Side-chain swaps in a minibinder against a Bacteroidales acyltransferase

The target is an acyltransferase from Bacteroidales, possibly a single domain of the enzyme, and the binder is a 64-residue miniprotein.

Target sequence: MRNLYLFLYYAFLQHLPMQPMPGYNLGYLLRRWAVRHILGNRCGKDIIVKDHCYFGNGRRLTVGDRSQLGQNARLGGTITIGNDVVMGPDVVMMATSHEFARTDIP

Starting binder: DPEPSLTIEADGDRAIATDSDGNRAEASASDHAEEETVDGVDYVRVRFEVNGIEVDVLVRKAAQ

Modelled complex:
């Protein structure tokens, strides 16, 4: 079930180590496995998901083949990432905040 | 009622982003100098905007 994979990802798998820690390949494998189940057909092959990547519930995220979600990334809104797109660390892309912030609600 | 969205593509040494309204922007490795190495591969970090949405990705350097 998709919600189980979301729980596993955010509670545990996002914390798994990345290079150069021993076992970093397992972290990449398990995060990819969870993200593929969260995204379904919107997830490409051979993607890399670095640690602490936050993409909300993933309902509106698409990631192409061989692309990499960066360490500590923050992805919001409807985002389609094509093939072979690589992110560095600390990327913030929020498609829910157009050219203005709504401040009319306290 | 437009739905905000962002599509990002890599095309050689450049990144292309398009929003749901058809606004398009691109950035090229040749126009930037912030280098970053990921898993032994050299990239150039490019940052740009599409209709106020910030895009921040790595692109390959041009072929040597």
């Amino acid at each position: 079930m998709r919600n189980l994979y979301l729980f596993l990802y955010y509670a545990f798998l996002q914390h798994l180590p990345m290079q150069p820690m021993p076992g970093y390949n397992l972290g990449y494998l398990l995060r990819r496995w969870a993200v593929r189940h969260i995204l379904g057909n919107r997830c490409g092959k051979d993607i890399i998901v670095k640690d602490h990547c936050y993409f909300g519930n993933g309902r509106r995220l698409t990631v192409g083949d061989r692309s990499q979600l960066g360490q500590n990334a923050r992805l919001g809104g409807t985002i389609t990432i094509g093939n072979d797109v690589v992110m560095g660390p600390d990327v913030v892309m929020m498609a829910t905040s157009h050219e203005f912030a709504r401040t009319d609600i306290p | 009622d437009p739905e905000p969205s962002l599509t990002i593509e890599a095309d050689g040494d450049r990144a292309i982003a398009t929003d749901s309204d058809g606004n398009r922007a691109e950035a090229s490795a040749s126009d930037h100098a912030e280098e970053e190495t990921v898993d032994g591969v050299d990239y150039v970090r490019v940052r740009f905007e599409v209709n106020g949405i910030e895009v921040d990705v790595l692109v390959r350097k041009a072929a040597q």

The site runs mainly from target Thr78 to Ser97, through short strands and loops that mix hydrophobic residues, such as Val85, Val86 and Met93, with polar ones. The binder's first strand makes backbone hydrogen bonds to target Thr78, Thr80 and Gly82, and its sixth to Val86. Every structure and binding outcome here is computed rather than measured. Each step applies swaps to the incumbent, the best binder so far, and is judged against it.

What does Pro4Leu + Glu9Tyr + Asp56Glu do to the starting binder? It is predicted to destabilize the complex severely, leaving no reliable pose. Binder Pro4 sits in a loop against target Ala95 and His98, Glu9 grazes Val85, and Asp56 rests on Val91. Losing proline's rigidity or enlarging the other side chains could disturb the fit, but the three effects cannot be separated.

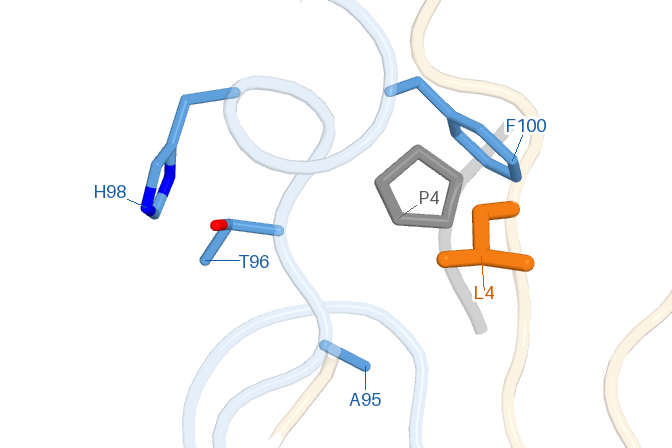
Pro4Leu near target Ala95, Thr96, His98 and Phe100, with the old side chain gray, the new one orange and target residues blue. Each close-up shows one of several predicted models, with close polar atoms joined by dashes; the text follows the consensus of the predictions, so the two can differ.

How does Ile8His + Asp39Tyr + Val55Trp fare? Computed binding goes down sharply, and no dependable pose emerges. Binder Ile8 pairs its backbone with target Thr80 and Gly82 while its side chain lies against Val85 and Met93, a greasy setting that may suit polar histidine poorly. Asp39 and Val55 only brush the target, yet their bulky replacements could also contribute.

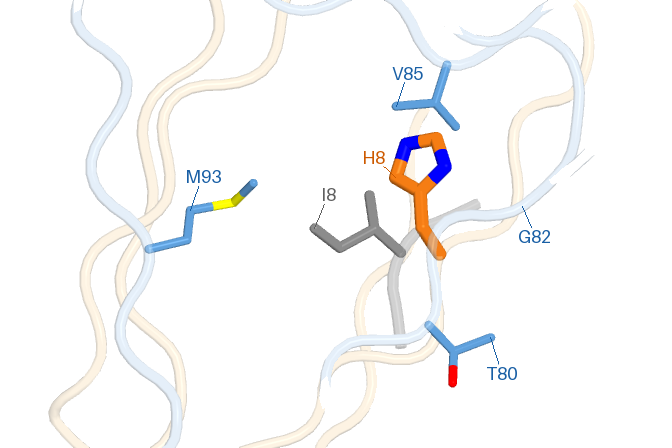
Ile8His laid onto the earlier design's pose, with target Thr80, Gly82, Val85 and Met93.

What follows from Leu6Ile + Asp11Arg + Ser28Asp? Predicted affinity is about the same, so the incumbent stays. Binder position 6 keeps its backbone bonds to target Thr78 and Thr80, while its side chain trades Met93 for Ile79 and Ala95. One hydrophobic contact seems to substitute for another. Binder Pro4 also picks up target Thr96, and positions 11 and 28 make no lasting contact.

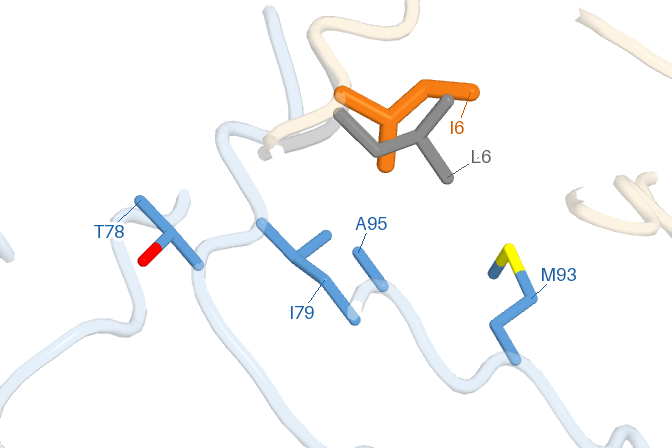
Leu6Ile with target Thr78, Ile79, Met93 and Ala95.

What is the effect of Ser5His + Thr7His + Arg45Leu? The variant underperforms badly in silico and has no trustworthy pose. The small binder residues Ser5 and Thr7 lie against target Thr78 and Thr80, where histidine rings might crowd the paired strands. Leucine also cannot donate the side-chain hydrogen bond that binder Arg45 makes to the backbone of target Pro89. Either could matter.

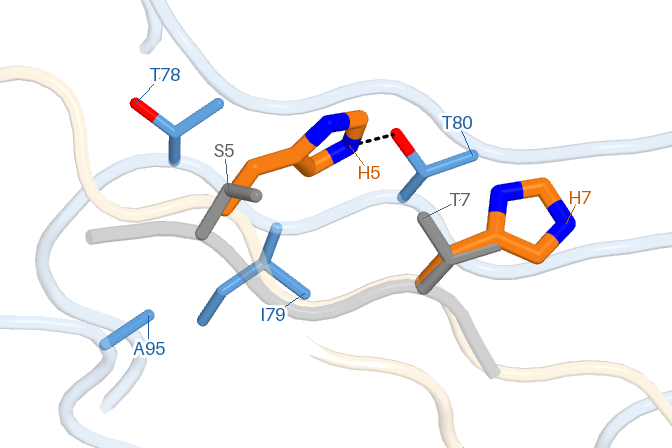
Ser5His + Thr7His with target Thr78, Ile79, Thr80 and Ala95.

Where does Glu9Asp + Tyr43Phe + Arg45Asn lead? It is expected to reduce affinity greatly, with no convincing placement on the target. The first two swaps are chemically mild, shortening a side chain that skims target Val85 and removing the hydroxyl from a ring that rests on Val86. Asparagine is probably too short to reach Pro89 as arginine does, though this step does not isolate it.

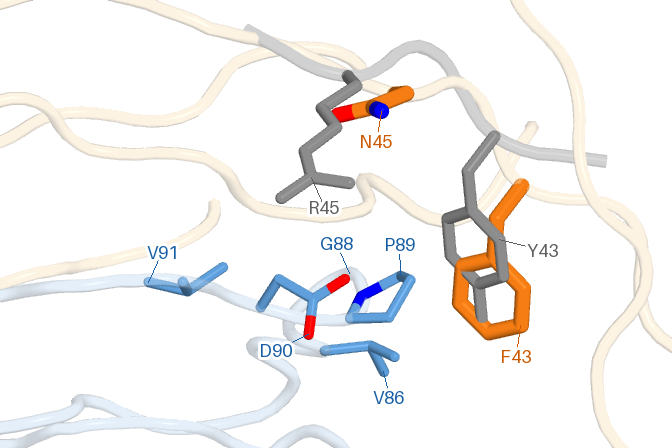
Tyr43Phe + Arg45Asn with target Val86, Gly88, Pro89, Asp90 and Val91.

What about Asp21Glu alone? Computed binding holds roughly level, and the swap is not kept. Binder Asp21, in a loop, only grazes target His98, and the longer glutamate finds no stable partner. That glancing contact appears dispensable.

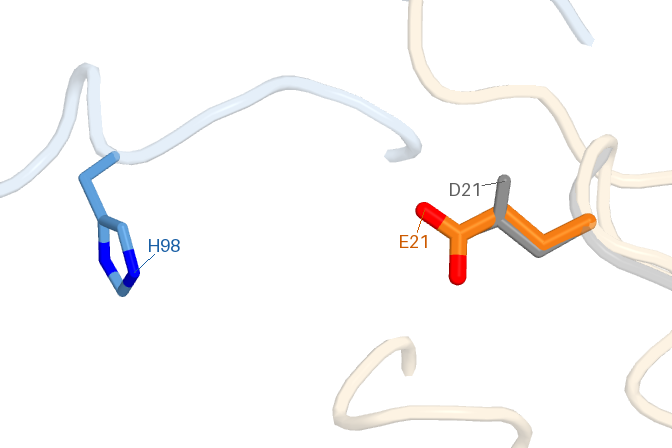
Asp21Glu with target His98.

How does Leu6Ile + Asp13Asn + Val41Asp compare? It performs on a par with the incumbent in silico and is set aside. Binder Ile6 again preserves the strand pairing and leans on target Ile79 and Ala95 instead of Met93, which supports the idea that either aliphatic side chain fits. Positions 13 and 41 have no regular target contact before or after.

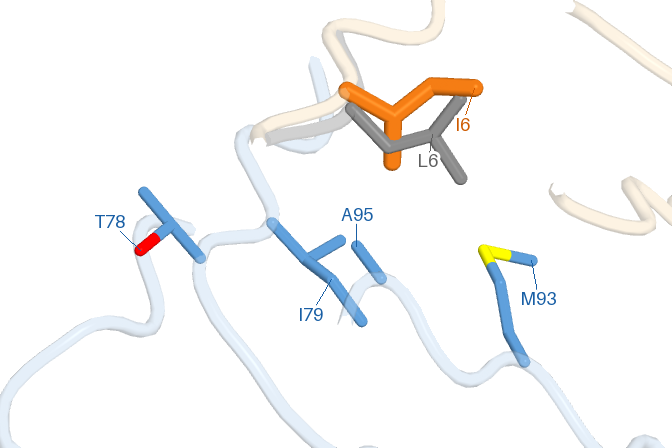
Leu6Ile alongside target Thr78, Ile79, Met93 and Ala95.

What does Glu35Asp do? It is predicted to leave the complex about as stable as before, and the starting binder remains the incumbent. Neither acid, on the binder's fourth strand, engages the target. Binder Pro4 gains a contact with target Thr96, without evident benefit.

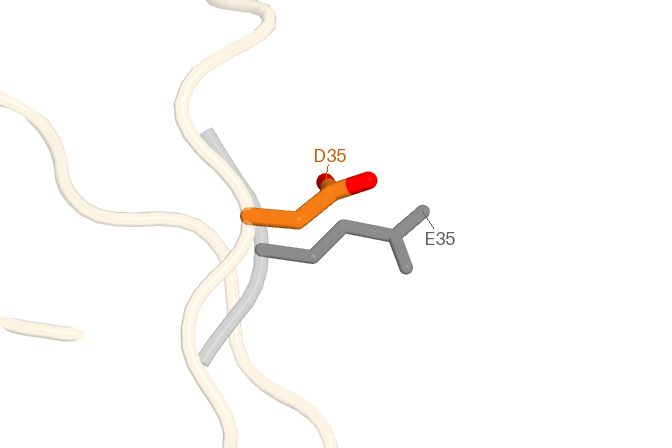
Glu35Asp, with no target residue close enough to be drawn.

What happens with Ile8Tyr? This single swap is predicted to destabilize the complex drastically, and no reliable pose remains. Binder Ile8 fits against target Val85 and Met93, right beside its own backbone bonds to Thr80 and Gly82. A large ring probably cannot fit there without prying the strands apart, which would also be consistent with the histidine variant.

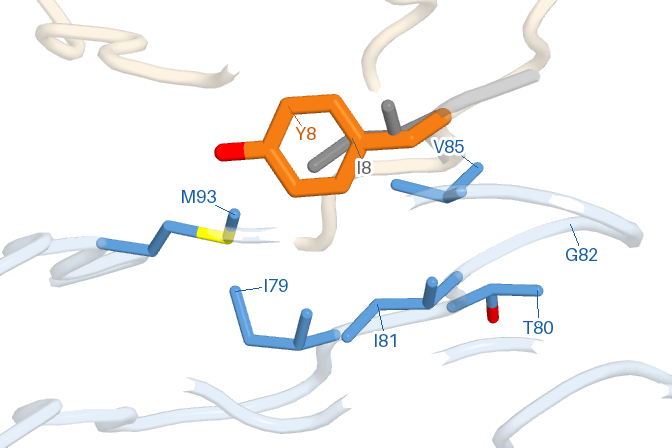
Ile8Tyr with target Ile79, Thr80, Ile81, Gly82, Val85 and Met93.

How does Ile8Val + Ala10Ser + Ile53Met perform? It outperforms the starting binder in silico and becomes the incumbent. Binder Val8 keeps the backbone bonds to target Thr80 and Gly82 but gives up packing against Val85 and Met93. Ser10 now settles against Val85, which alanine only brushed, and Met53 retains isoleucine's contact with Ala95. Elsewhere, binder Pro4 meets target Thr96, and Asp39 forms a salt bridge with target Lys50. A smaller residue at position 8 may let the strand seat more comfortably, but the credit belongs to the set.

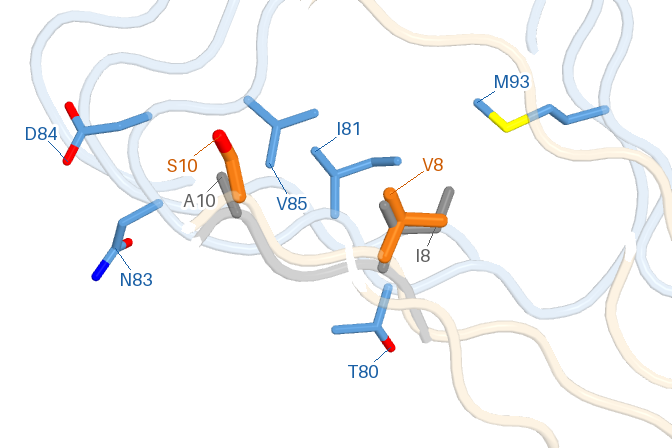
Ile8Val + Ala10Ser with target Thr80, Ile81, Asn83, Asp84, Val85 and Met93.

What comes of Ser5Ala + Asp39Ala + Asp56Asn? Computed binding goes down steeply, with no credible pose. The swaps remove a hydroxyl beside target Thr78, the acid that pairs with Lys50, and the charge next to Val91. Losing two negative charges could alter electrostatics or the binder's own fold, but the cause is unresolved.

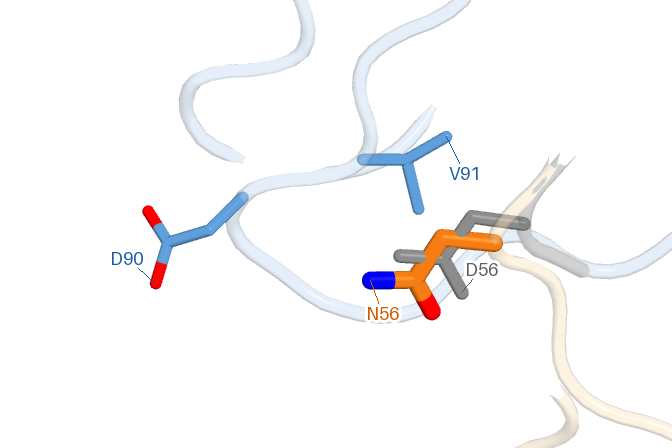
Asp56Asn with target Asp90 and Val91.

And Ala33Ser + Glu36Tyr + Glu54Pro? Expected affinity is essentially unchanged, so none is carried forward. Binder Tyr36 lies against target Pro89, which glutamate only skimmed, while the salt bridge from binder Asp39 to target Lys50 disappears. The gain and loss may offset each other. Pro54 stays at the fringe of target Val92, Met93 and Met94, and position 33 makes no lasting contact.

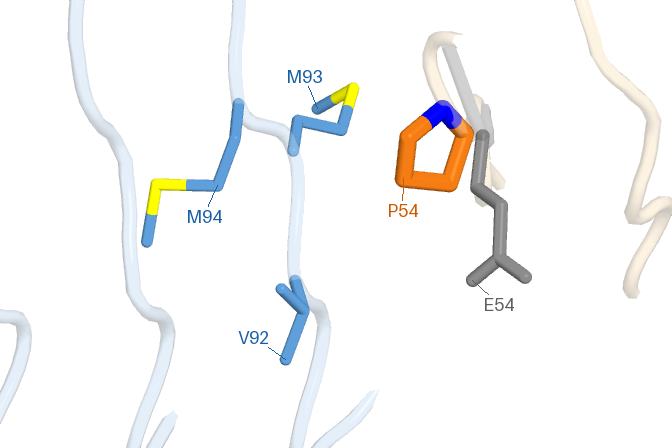
Glu54Pro with target Val92, Met93 and Met94.

What does Glu54Pro do by itself? Computed binding again stays about level, and the incumbent stands. Proline lacks a backbone NH and often disrupts strands, yet this spot on the binder's sixth strand appears to tolerate it. Both residues only graze the target around Val92 and Met93.

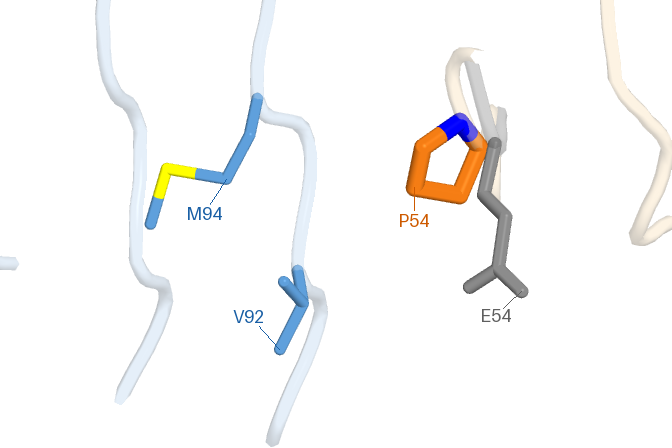
Glu54Pro with target Val92 and Met94.

How does Glu35Asp fare on the present incumbent? Here it underperforms in silico and is dropped. Position 35 still has no steady partner, and binder Val8 even gains packing against target Met93, so the contacts do not explain the decline. The same swap was neutral in the starting binder, suggesting that its effect depends on the surrounding sequence.

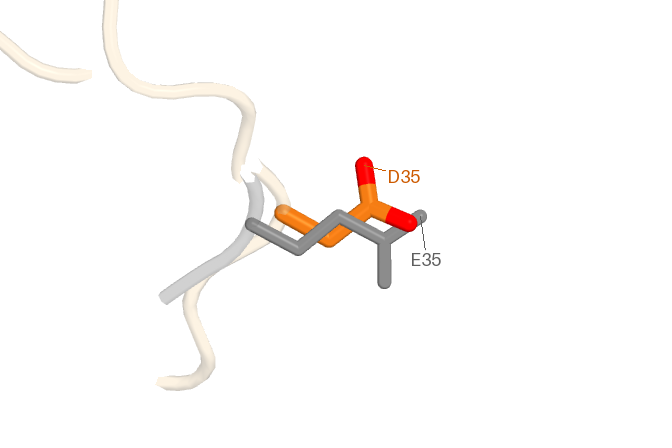
Glu35Asp in close-up, with no target residue near enough to show.

What is the result of Asp1Gly? It is expected to enhance affinity, and the variant becomes the incumbent. The swap removes a negative side chain and adds flexibility at the binder's N-terminus. Neither residue holds a contact with the target, so the interface offers no direct explanation.

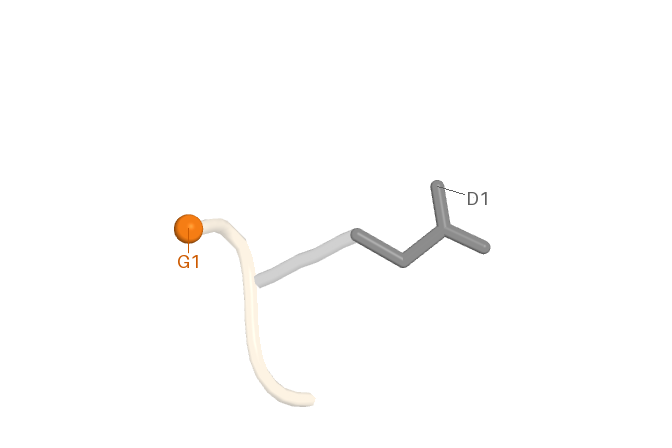
Asp1Gly with the old binder laid onto the new pose, and no target residue close enough to be drawn.

What does His32Tyr + Glu36Tyr + Ala62Pro bring? The combination is predicted to stabilize the complex and takes over as incumbent. Binder Glu36 already rests on target Pro89 in the preceding design, and tyrosine keeps that contact with a flat ring well suited to proline. Binder Asp39 loses its packing on target Gln19 and its salt bridge to Lys50. Loop residues Tyr32 and Pro62 have no steady target contact and might act through the binder's fold. Since Tyr36 also appeared in a neutral set, it cannot be credited alone.

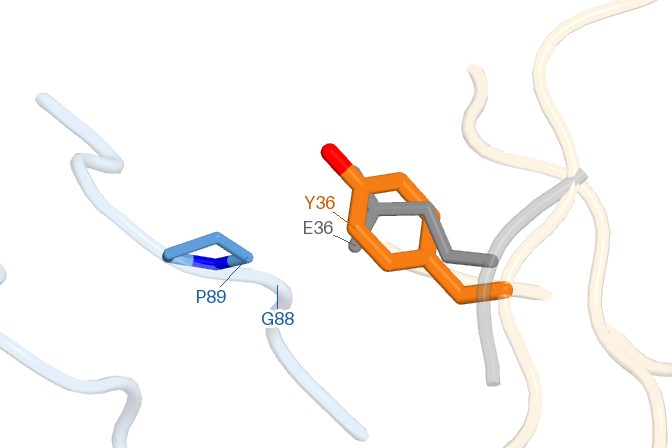
Glu36Tyr with target Gly88 and Pro89.

What happens when the swap is Arg45Lys? Computed binding goes down, and arginine stays. Binder Arg45 hydrogen-bonds to the backbone of target Pro89, whereas lysine only brushes that residue. Both are positive, so the reach and hydrogen-bonding geometry of the guanidinium group seem to matter beyond charge alone.

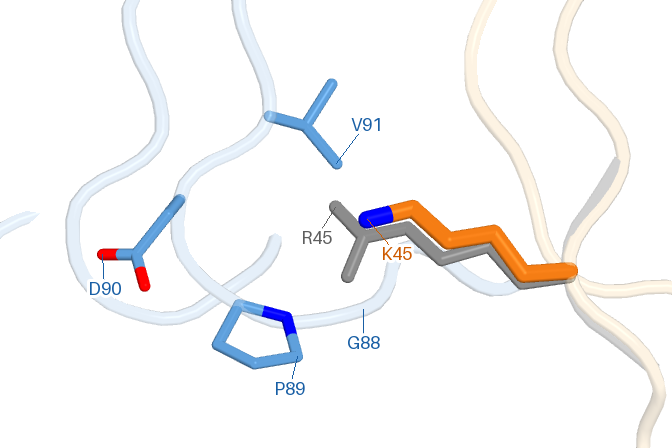
Arg45Lys with target Gly88, Pro89, Asp90 and Val91.

How does Ser30Ala compare? It makes no appreciable difference in silico and is not adopted. This binder loop position has no lasting contact with the target in either form, so its hydroxyl appears unimportant.

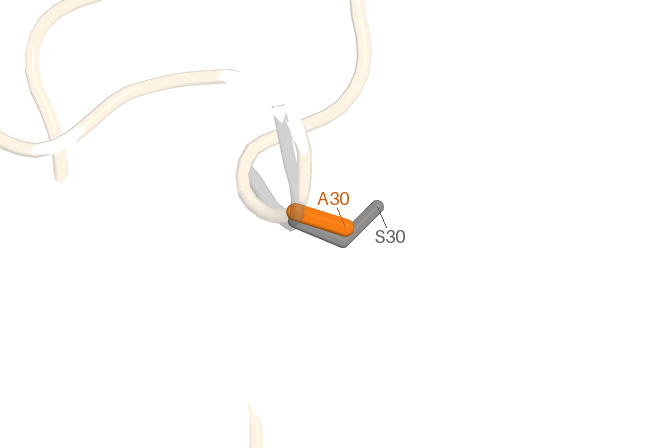
Ser30Ala, with no target residue close enough to be drawn.

What does Arg45Gln + Val57Thr + Leu58Tyr do? It is expected to reduce affinity substantially, and the incumbent is retained. Binder Gln45 loses the bond to target Pro89, and the more polar Thr57 only skims Val85, where valine packed. Tyr58 keeps its backbone bond to Val86 and contacts with Met87 and Gly88, but its packing shifts from Val86 to Val91. New contacts from binder Val8 to target Met93, and from Tyr36 to Lys50 and Val86, evidently do not compensate. The blame cannot be assigned to one swap.

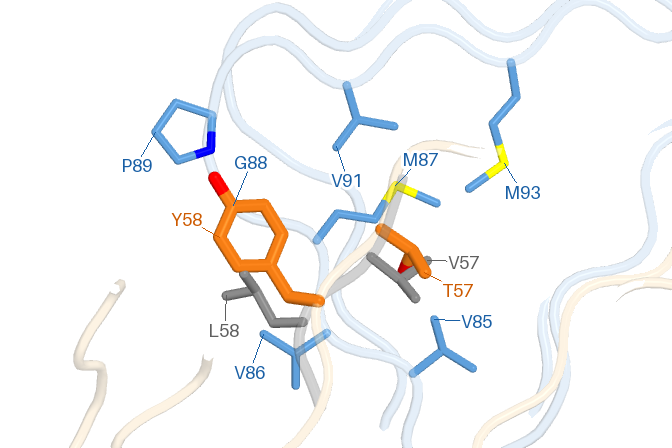
Val57Thr + Leu58Tyr with target Val85, Val86, Met87, Gly88, Pro89, Val91 and Met93.

The best design overall carries Asp1Gly + Ile8Val + Ala10Ser + His32Tyr + Glu36Tyr + Ile53Met + Ala62Pro. It far outperforms the starting binder in silico, and its interface is predicted with confidence.

Final binder: GPEPSLTVESDGDRAIATDSDGNRAEASASDYAEEYTVDGVDYVRVRFEVNGMEVDVLVRKPAQ

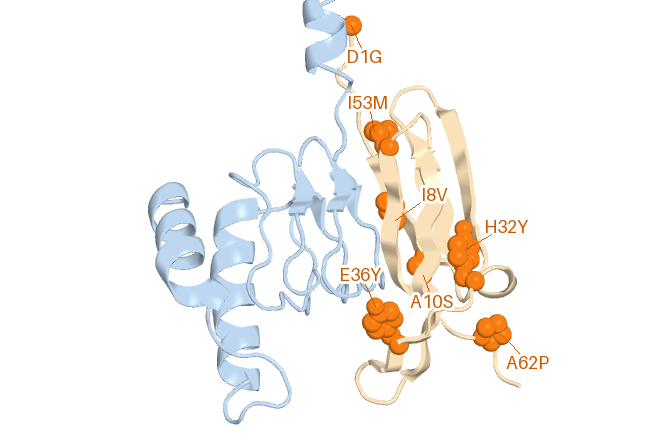
The whole final complex, with the target pale blue, the binder pale orange and side chains that differ from the start as orange spheres.

Against this target, the predictions favor a binder that pairs backbone to backbone, through positions 6 and 8 with target Thr78, Thr80 and Gly82, and through position 58 with Val86. Position 6 takes leucine or isoleucine, and position 8 a compact aliphatic residue such as valine or isoleucine. The best design keeps small side chains at 5, 7 and 10, against target Thr78, Thr80 and Val85. Binder Tyr43, Val57 and Leu58 cover the stretch from target Val85 to Gly88, while Met53 meets Ala95 and Asp56 meets Val91. At target Pro89, the predictions favor arginine at binder position 45 for its hydrogen bond to the backbone, and accommodate tyrosine at 36. Around the edge, binder Glu3 pairs with target Arg60, Pro4 rests on Thr96 and Ser97, and Asp39 hydrogen-bonds to Gln19, its salt bridge to Lys50 apparently being optional.

The clearest things to avoid, by these predictions, are a bulky ring at position 8 and replacing Arg45, even with lysine. Changes at 4, 5, 7, 9, 39, 43 and 55 to 58 deserve caution, though they were tried only in combinations.